The target was a bacterial histidine kinase, and the binder was a nanobody; both chains are numbered sequentially as shown.

Target: MPVAEICSRGVVIANPDNSLRTVAELMRVHHVGSVVVTRDDAGLCRPLGIITDRDIVLALVAKDVSPDAVSAGDVMSEPLETIDENDEVWTALERMRSRGVRRLPVLGARGELVGIVSADDLLELVAEELSSLARIIGREQRQEVSRRSN

Starting nanobody, the first baseline: QVQLVESGGGLVQAGGSLRLSCAASGRTSSILAMGWFRQAPGKERESVAAILWILGIPHYADSVKGRFTISRDNSKNTVYLQMNSLKPEDTAVYYCAADNPNGRGPNEEPAYWGQGTQVTVSS

The two are predicted to dock like this:
Amino acid sequence: MPVAEICSRGVVIANPDNSLRTVAELMRVHHVGSVVVTRDDAGLCRPLGIITDRDIVLALVAKDVSPDAVSAGDVMSEPLETIDENDEVWTALERMRSRGVRRLPVLGARGELVGIVSADDLLELVAEELSSLARIIGREQRQEVSRRSN
Amino acid sequence: QVQLVESGGGLVQAGGSLRLSCAASGRTSSILAMGWFRQAPGKERESVAAILWILGIPHYADSVKGRFTISRDNSKNTVYLQMNSLKPEDTAVYYCAADNPNGRGPNEEPAYWGQGTQVTVSS
């Protein structure tokens, strides 16, 4: 299953020069816990970093700084871990585990941002996979039927 | 919809080997698990082996553990069943099955089935 099949397409984005107030407002209005920081590069939306609501809380509370005084570029996570839309979902899961990240911006063929995938999306998919396996192996009914031969 | 086509069945002597293949086509991106069932004459259809599509974790019926190996090739949308040390009691029609996120069948069975391939193991 390619990442393109499960990724979220409506990615909320910000510019590096946007204040954390602006980023927090984007999170509030769009009901998201993360924003991808991007740059326009010859008409392509290229991801630079990611900011979570946790990052905003830690940056403002721990440093006692005005949300207007800090930019998205100052706080965003670097280097950015990404995944190609045609990569398999198991590759995304392994990359999240090995790189210690819970989200991966999804790239198109030209390196443009096309979506985002999260660990929660993958956990839901794994749970559905396990449910499908249980249906194929026929847990309790198989054991009962094989004993009685009816 | 998903179409499943089995191949690789046939006649083999006891102790021999066969490799079954099941190619999936259509909306294969919805497949979460695939597996093999078998039905001998006068018996109910039983699960043989299954594999998680994304994680690749296999599961086997006790009667085939150590003799059969299930594997997948995601690039070809294909699952394989390598059957070694075959016994006459392995004689059956083998069916490929696939399940998806929306595939709640009436009896909680897999959503998609192949037409079956005959495996006959002679003494």

All structures and binding outcomes described here were computed, not measured, and would need confirmation at the bench.

## Trial 1: Ser30, Pro101, Gly103 and Ala111

With Ser30→Ala, Pro101→Tyr, Gly103→Arg and Ala111→Leu, the nanobody's association with the target was predicted to improve, and the variant became the baseline. Ser30, in CDR1, had no steady contact, and alanine added only a marginal one. The CDR3 positions changed more. Pro101 had only grazed the target's Glu128, whereas Tyr101 packed on Ile6, Leu125 and Glu128. Gly103 and Ala111 had made no steady contact; the side chain of Arg103 hydrogen-bonded to the backbone of Ile6 and Cys7, and Leu111 packed on Arg135 and Ile136. Larger side chains probably filled space left open before, but the pose also shifted, so no single substitution can be credited.

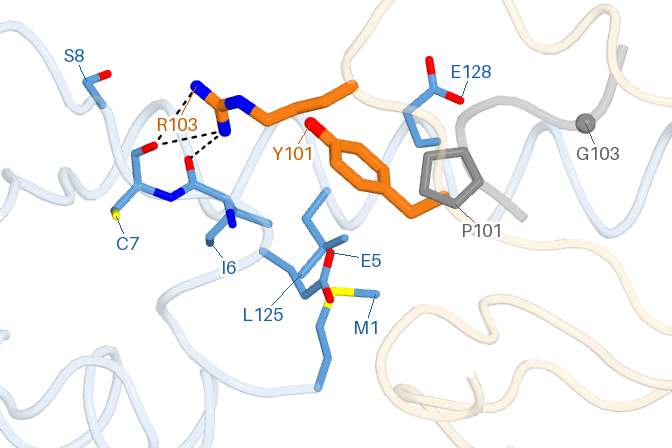
Pro101→Tyr and Gly103→Arg near target residues Glu5, Ile6, Cys7, Leu125 and Glu128, with the old side chains in gray laid onto the new pose, the new ones in orange and the target's residues in blue. Throughout, dashed lines are the polar contacts of just the one model drawn; the text goes by what most predictions agree on, which may be fewer bonds.

## Trial 2: Ile31 and Leu52

Ile31→Tyr with Leu52→His yielded a binder that, compared with the baseline, was predicted to grip the target far less firmly; the baseline stood. Ile31, in CDR1, had made only slight contact with the target's Met1. Leu52, in CDR2, had packed on Glu129 and Leu133. The variant's structure was not predicted with confidence, so its contacts cannot be described. Polar histidine was perhaps a poor replacement for leucine beside Leu133, though the trial did not separate the two changes.

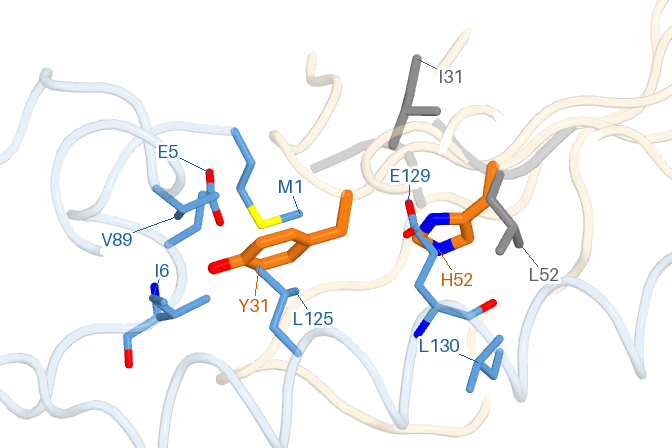
Leu52→His and Ile31→Tyr, laid onto the earlier design's pose near target residues Met1, Glu129 and Leu130.

## Trial 3: Ala33, Met34, Ile54 and Asp99

The flag on Ala33→Gly, Met34→Arg, Ile54→Phe and Asp99→Tyr was a large predicted loss of affinity, and the four were dropped. In the baseline, Ala33 packed on the target's Ser132, Met34 lay near Ile136, and Ile54 packed among Met1, Trp90, Leu125 and Glu129. Asp99, in CDR3, hydrogen-bonded to Ser132 and formed a salt bridge with Arg135. No reliable variant pose emerged. Tyrosine lacks the negative charge needed for that salt bridge, which may be part of the cause, but four changes were entangled.

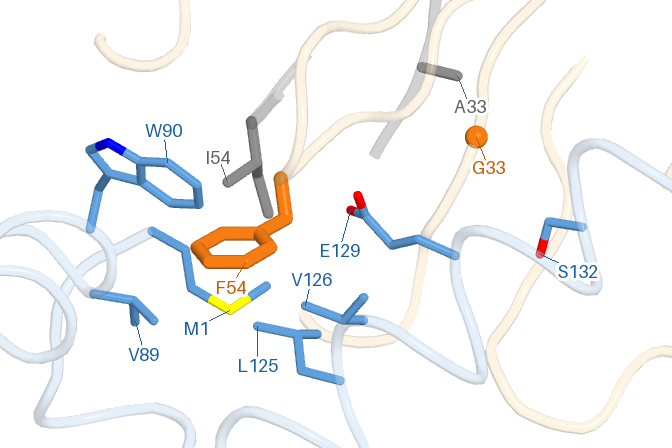
Ile54→Phe and Ala33→Gly near target residues Met1, Trp90, Leu125, Glu129 and Ser132.

## Trial 4: Ala33, Leu55 and Asp99

Given Ala33→Val, Leu55→Asn and Asp99→Tyr, the variant was expected to fall far short of the baseline in binding the target, and the baseline was kept. Leu55, in CDR2, had packed on the target's Trp90 and Glu129, with its backbone hydrogen-bonded to Glu129. Ala33 had packed on Ser132, and Asp99 had again paired with Arg135. The variant's own contacts could not be modelled confidently. Loss of the aspartate's charge was again a plausible contributor, but the result did not isolate it.

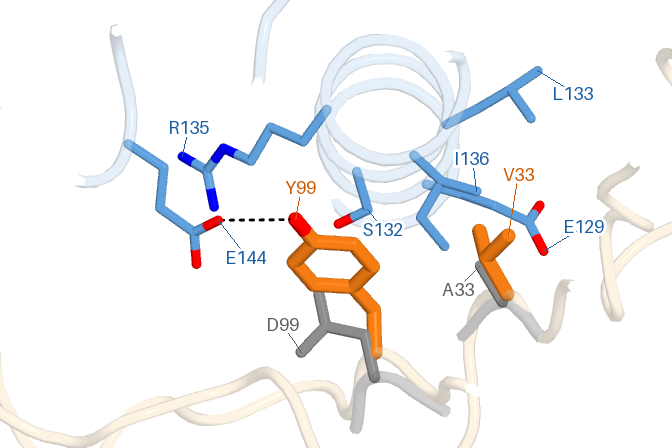
Asp99→Tyr and Ala33→Val near target residues Ser132, Leu133, Arg135 and Ile136.

## Trial 5: Leu32 and Arg103

The Leu32→Val, Arg103→Tyr variant's predicted grip on the target was much looser than before, so neither substitution was carried forward. Leu32, in CDR1, had packed on the target's Glu128, Glu129 and Ser132, while the Arg103 side chain had hydrogen-bonded to the backbone of Ile6 and Cys7. The new pose was too uncertain to read. Valine is shorter than leucine and tyrosine carries no positive charge; either difference might have mattered.

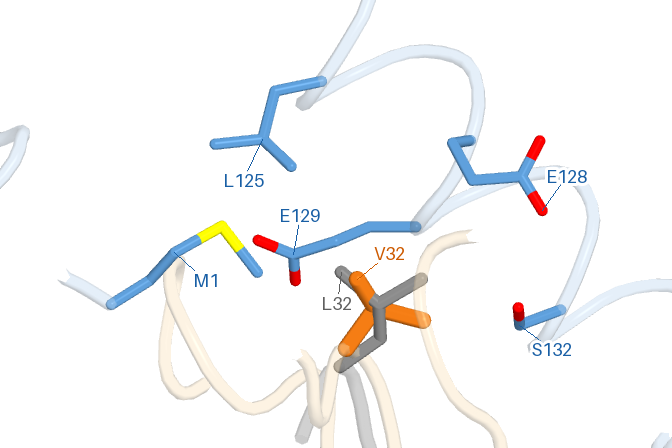
Leu32→Val near target residues Glu128, Glu129 and Ser132.

## Trial 6: Leu111

Leu111→Ala was predicted to be detrimental to binding the target relative to the baseline, and leucine was retained. Leu111, near the end of CDR3, had packed on the target's Arg135 and Ile136. Although the variant's pose was not resolved with confidence, this was a single substitution, so the predicted loss belonged to it. Alanine's smaller side chain probably covered less of that surface.

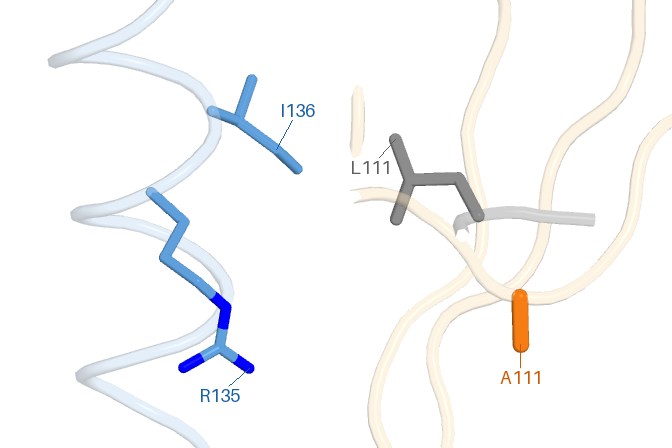
Leu111→Ala near target residues Arg135 and Ile136.

## Trial 7: Ile54

With Ile54→Leu, the association of the nanobody with the target was predicted to improve, and Leu54 entered the baseline. The CDR2 side chain packed on the target's Met1, Trp90, Leu125 and Glu129 both before and after. The backbone hydrogen bond to Glu129 also remained, while the one to Trp90 disappeared, as did Arg103's bond to the backbone of Cys7. These contacts do not explain the gain; at most, they show that leucine was accommodated in the same greasy surroundings.

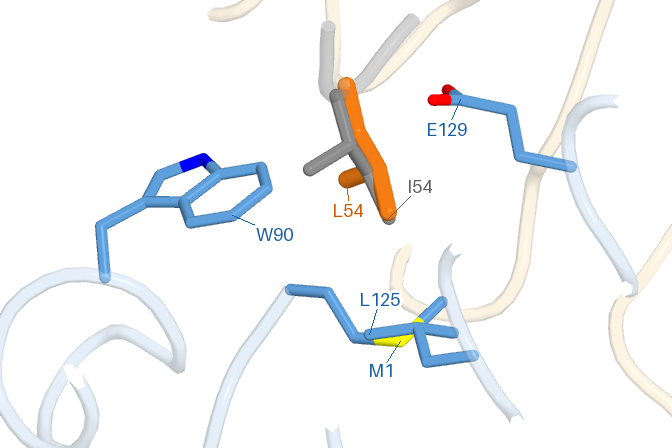
Ile54→Leu near target residues Met1, Trp90, Leu125 and Glu129.

## Trial 8: Arg27, Ser29 and Arg103

Arg27→Trp, Ser29→Arg and Arg103→Ser together yielded a binder predicted to grip the target far less firmly than the baseline, which was left unchanged. In CDR1, Arg27 had formed a salt bridge with the target's Glu5, and Ser29 had packed on Pro2 and Glu5 and hydrogen-bonded to Glu5. Arg103 by this point touched Ile6 and Cys7 only lightly. No dependable variant pose was available. Tryptophan cannot replace arginine's charge opposite Glu5, a possible but unisolated reason.

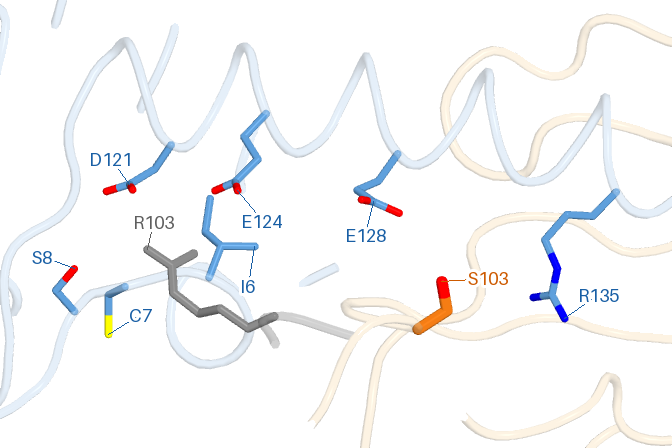
Arg103→Ser, laid onto the earlier design's pose near target residues Ile6, Cys7 and Ser8.

## Trial 9: Ala33 and Trp53

The flag on Ala33→Val with Trp53→Phe was a predicted affinity gain, and both substitutions were carried forward. Ala33 had packed only on the target's Ser132; Val33 also reached Leu133 and Ile136. In CDR2, Phe53 kept the backbone hydrogen bond to Glu129 that Trp53 had made. Ala50 lost its packing on Ile136. Valine's larger nonpolar surface plausibly helped, but the contribution of Phe53 was not separated.

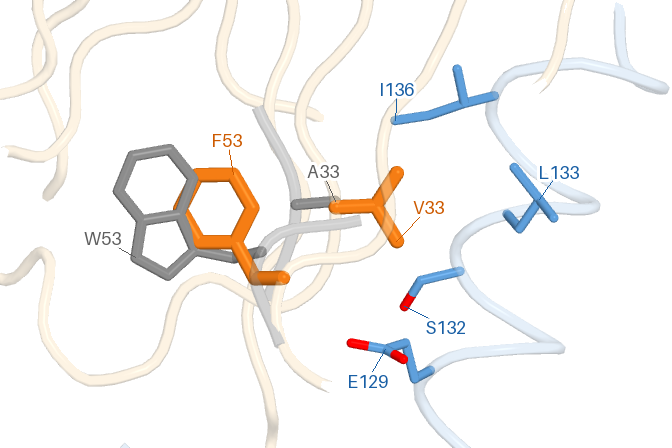
Ala33→Val and Trp53→Phe near target residues Glu129, Ser132, Leu133 and Ile136.

## Trial 10: Leu32, Val33 and Asn107

Given Leu32→Ser, Val33→Leu and Asn107→Lys, the variant was expected to fall short of the baseline in binding the target, and it was set aside. Ser32 gained a hydrogen bond to the target's Ser132 but lost leucine's packing on Glu128 and Glu129. Leu33 kept valine's contacts, and residue 107 had no steady contact in either form. The smaller, polar serine may have given up useful packing, though the whole pose also shifted.

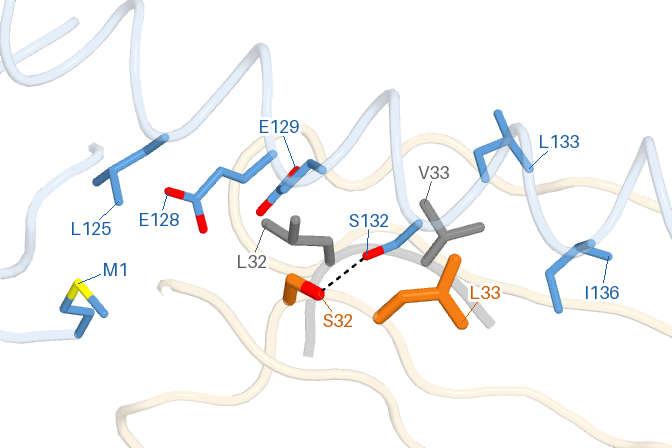
Val33→Leu and Leu32→Ser near target residues Glu128, Glu129, Ser132, Leu133 and Ile136.

## Trial 11: Asn100

The Asn100→Val variant's predicted grip on the target was about as tight as before, and the baseline kept asparagine. Neither side chain made a steady contact from this CDR3 position, which fits the absence of a clear effect.

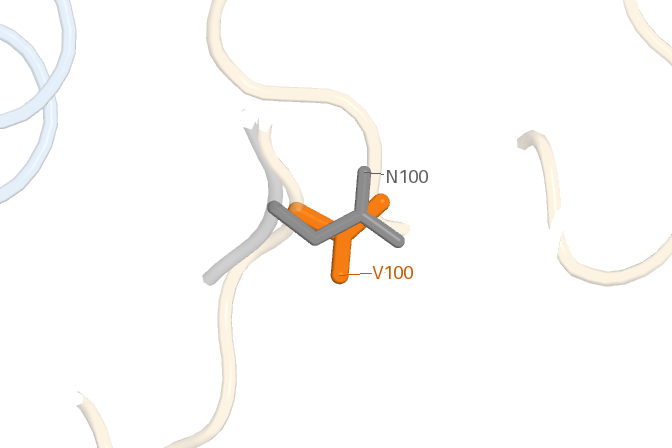
Asn100→Val, with no target residue close enough to be drawn.

## Trial 12: Arg103 and Glu109

Arg103→Tyr with Glu109→Leu was predicted to be detrimental to binding the target relative to the baseline, and both were rejected. The Arg103 side chain had hydrogen-bonded to the backbone of the target's Ala4; Tyr103 packed on Ile6 instead. Glu109's backbone hydrogen bond to Arg135 gave way to a faint contact from Leu109. The new packing apparently did not compensate for the lost polar contacts, whichever substitution mattered more.

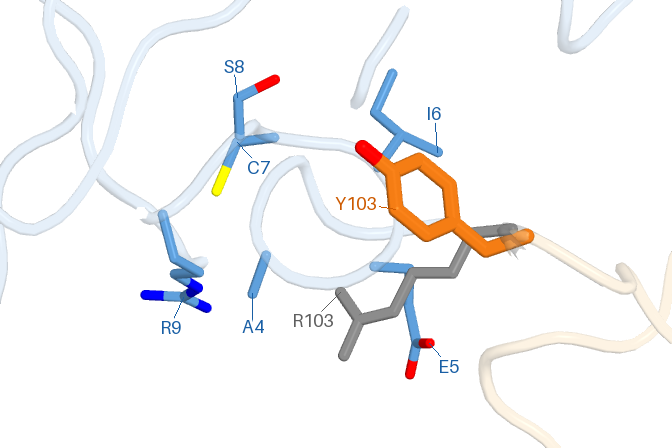
Arg103→Tyr near target residues Ala4, Glu5, Ile6 and Cys7.

## Trial 13: Leu54 and Asn107

With Leu54→Lys and Asn107→Gln, the association with the target was predicted to deteriorate severely, and the baseline was unchanged. Leu54 had packed on the target's Leu125 and Glu129, with backbone hydrogen bonds to Trp90 and Glu129; Asn107 had no steady contact. The variant's pose was not confidently predicted. A charged lysine was probably ill suited to the nonpolar surroundings of Leu125, even with Glu129 nearby.

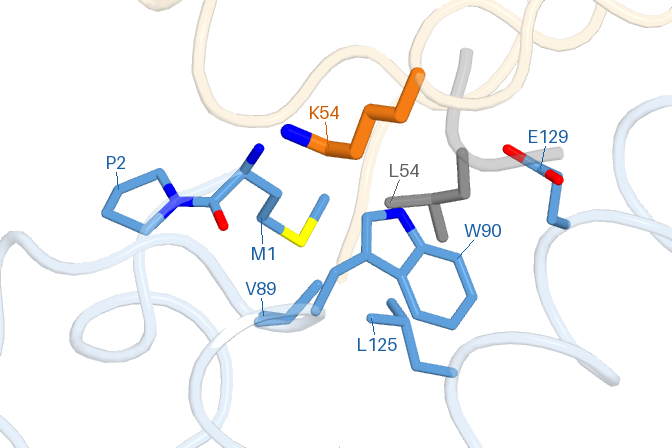
Leu54→Lys, laid onto the earlier design's pose near target residues Trp90, Leu125 and Glu129.

## Trial 14: Leu52, Pro58 and Glu108

Leu52→Ala, Pro58→Thr and Glu108→Gly yielded a binder predicted to grip the target more firmly than the baseline, and all three were adopted. Ala52 still packed on the target's Glu129 but no longer on Leu133. Residues 58 and 108 made no steady contact before or after. Elsewhere, Leu55 gained packing on Leu130, Ile57 on Leu133, and Asn102 a backbone hydrogen bond to Glu128. The smaller alanine may have let neighboring residues settle closer, but the three effects were not separated.

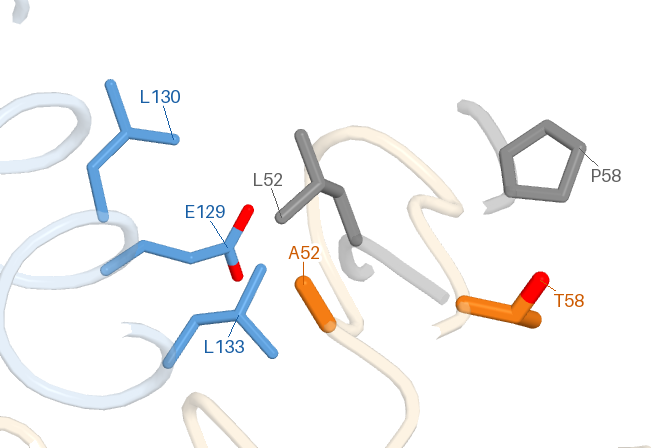
Leu52→Ala and Pro58→Thr near target residues Glu129, Leu130 and Leu133.

## Trial 15: Met34, Asn100 and Asn102

The flag on Met34→Val, Asn100→Val and Asn102→Lys was a predicted no-op for affinity, and none was adopted. Val34 made no steady contact, like Met34, and residue 100 still only brushed the target's Glu128. Lys102 preserved the hydrogen bond to Glu128, which comes from the backbone and so need not depend on the side chain. Val33 lost its packing on Ile136 while Ala50 gained the same contact, a roughly even exchange.

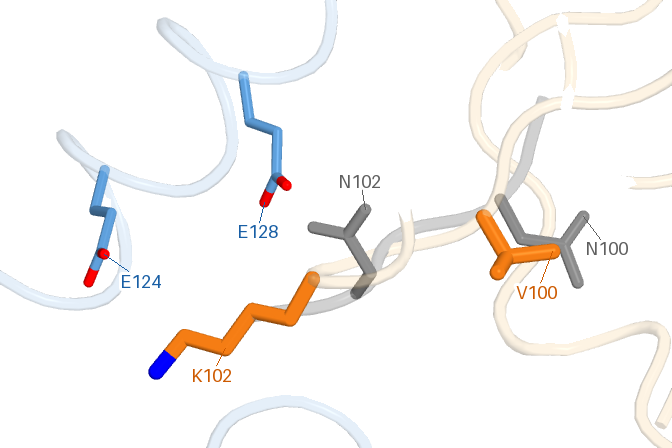
Asn102→Lys and Asn100→Val near target residues Glu124 and Glu128.

## Trial 16: Phe53, Glu109 and Leu111

Given Phe53→Thr, Glu109→Ile and Leu111→Ile, the variant was expected to fall short of the baseline in binding the target, and the baseline stood. Thr53 kept the backbone hydrogen bond to the target's Glu129. Ile109 lost a faint contact with Arg135, and Ile111 lost leucine's packing on the same residue. Asn102's backbone hydrogen bond to Glu128 also vanished. Isoleucine's different branching may have suited position 111 poorly, but the trial did not isolate it.

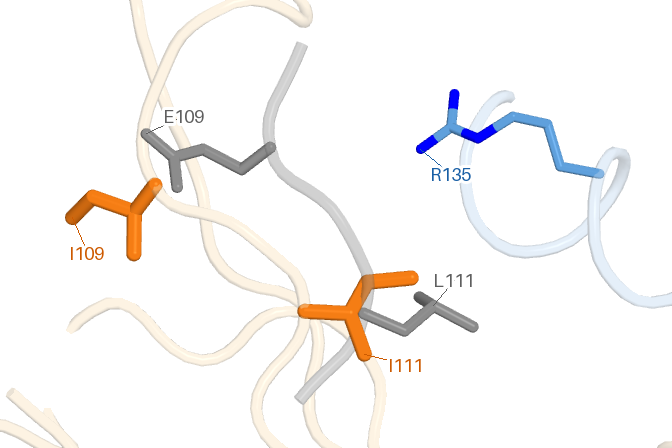
Leu111→Ile and Glu109→Ile near target residue Arg135.

## The final design

The best design was the one adopted in Trial 14, predicted to bind far better than the starting nanobody, with moderate confidence in its interface.

Final nanobody: QVQLVESGGGLVQAGGSLRLSCAASGRTSAILVMGWFRQAPGKERESVAAIAFLLGITHYADSVKGRFTISRDNSKNTVYLQMNSLKPEDTAVYYCAADNYNRRGPNGEPLYWGQGTQVTVSS

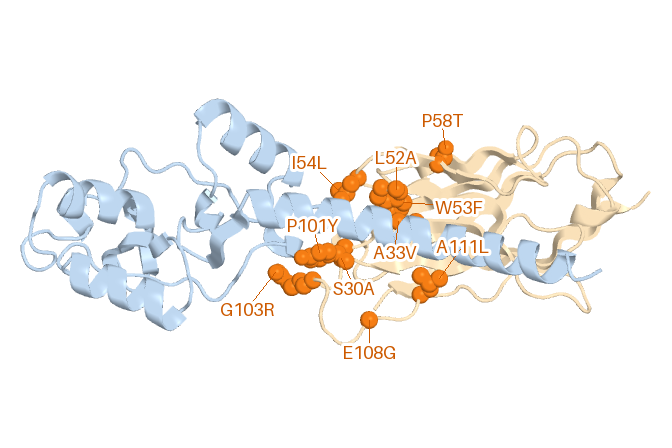
The whole final complex, with the target in pale blue, the binder in pale orange and the side chains that differ from the start as orange spheres.

## What this target favors in a binder

The predictions favored a nonpolar CDR2 surface against the target's Trp90, Leu125 and Leu130. Leucine at position 54 was the best-supported choice there, and lysine is best avoided. Leu55 also packed in this region, although its replacement by asparagine was tried only alongside other changes. Position 52 appeared to tolerate small alanine, but histidine came with a large predicted loss in a joint trial.

In CDR1, the predictions favored leucine at 32 and a modest nonpolar residue, valine, at 33, facing Ser132, Leu133 and Ile136. Arg27 suited the acidic Glu5. In CDR3, Asp99 paired with Arg135, and both trials that replaced it with tyrosine fared far worse, always in company. Tyr101 and Arg103 reached the target's first residues, and every trial that removed Arg103 was predicted to be worse, again never alone. Leu111 had the clearest support: alanine alone weakened the prediction. Position 100, which made little or no contact, offered little to gain.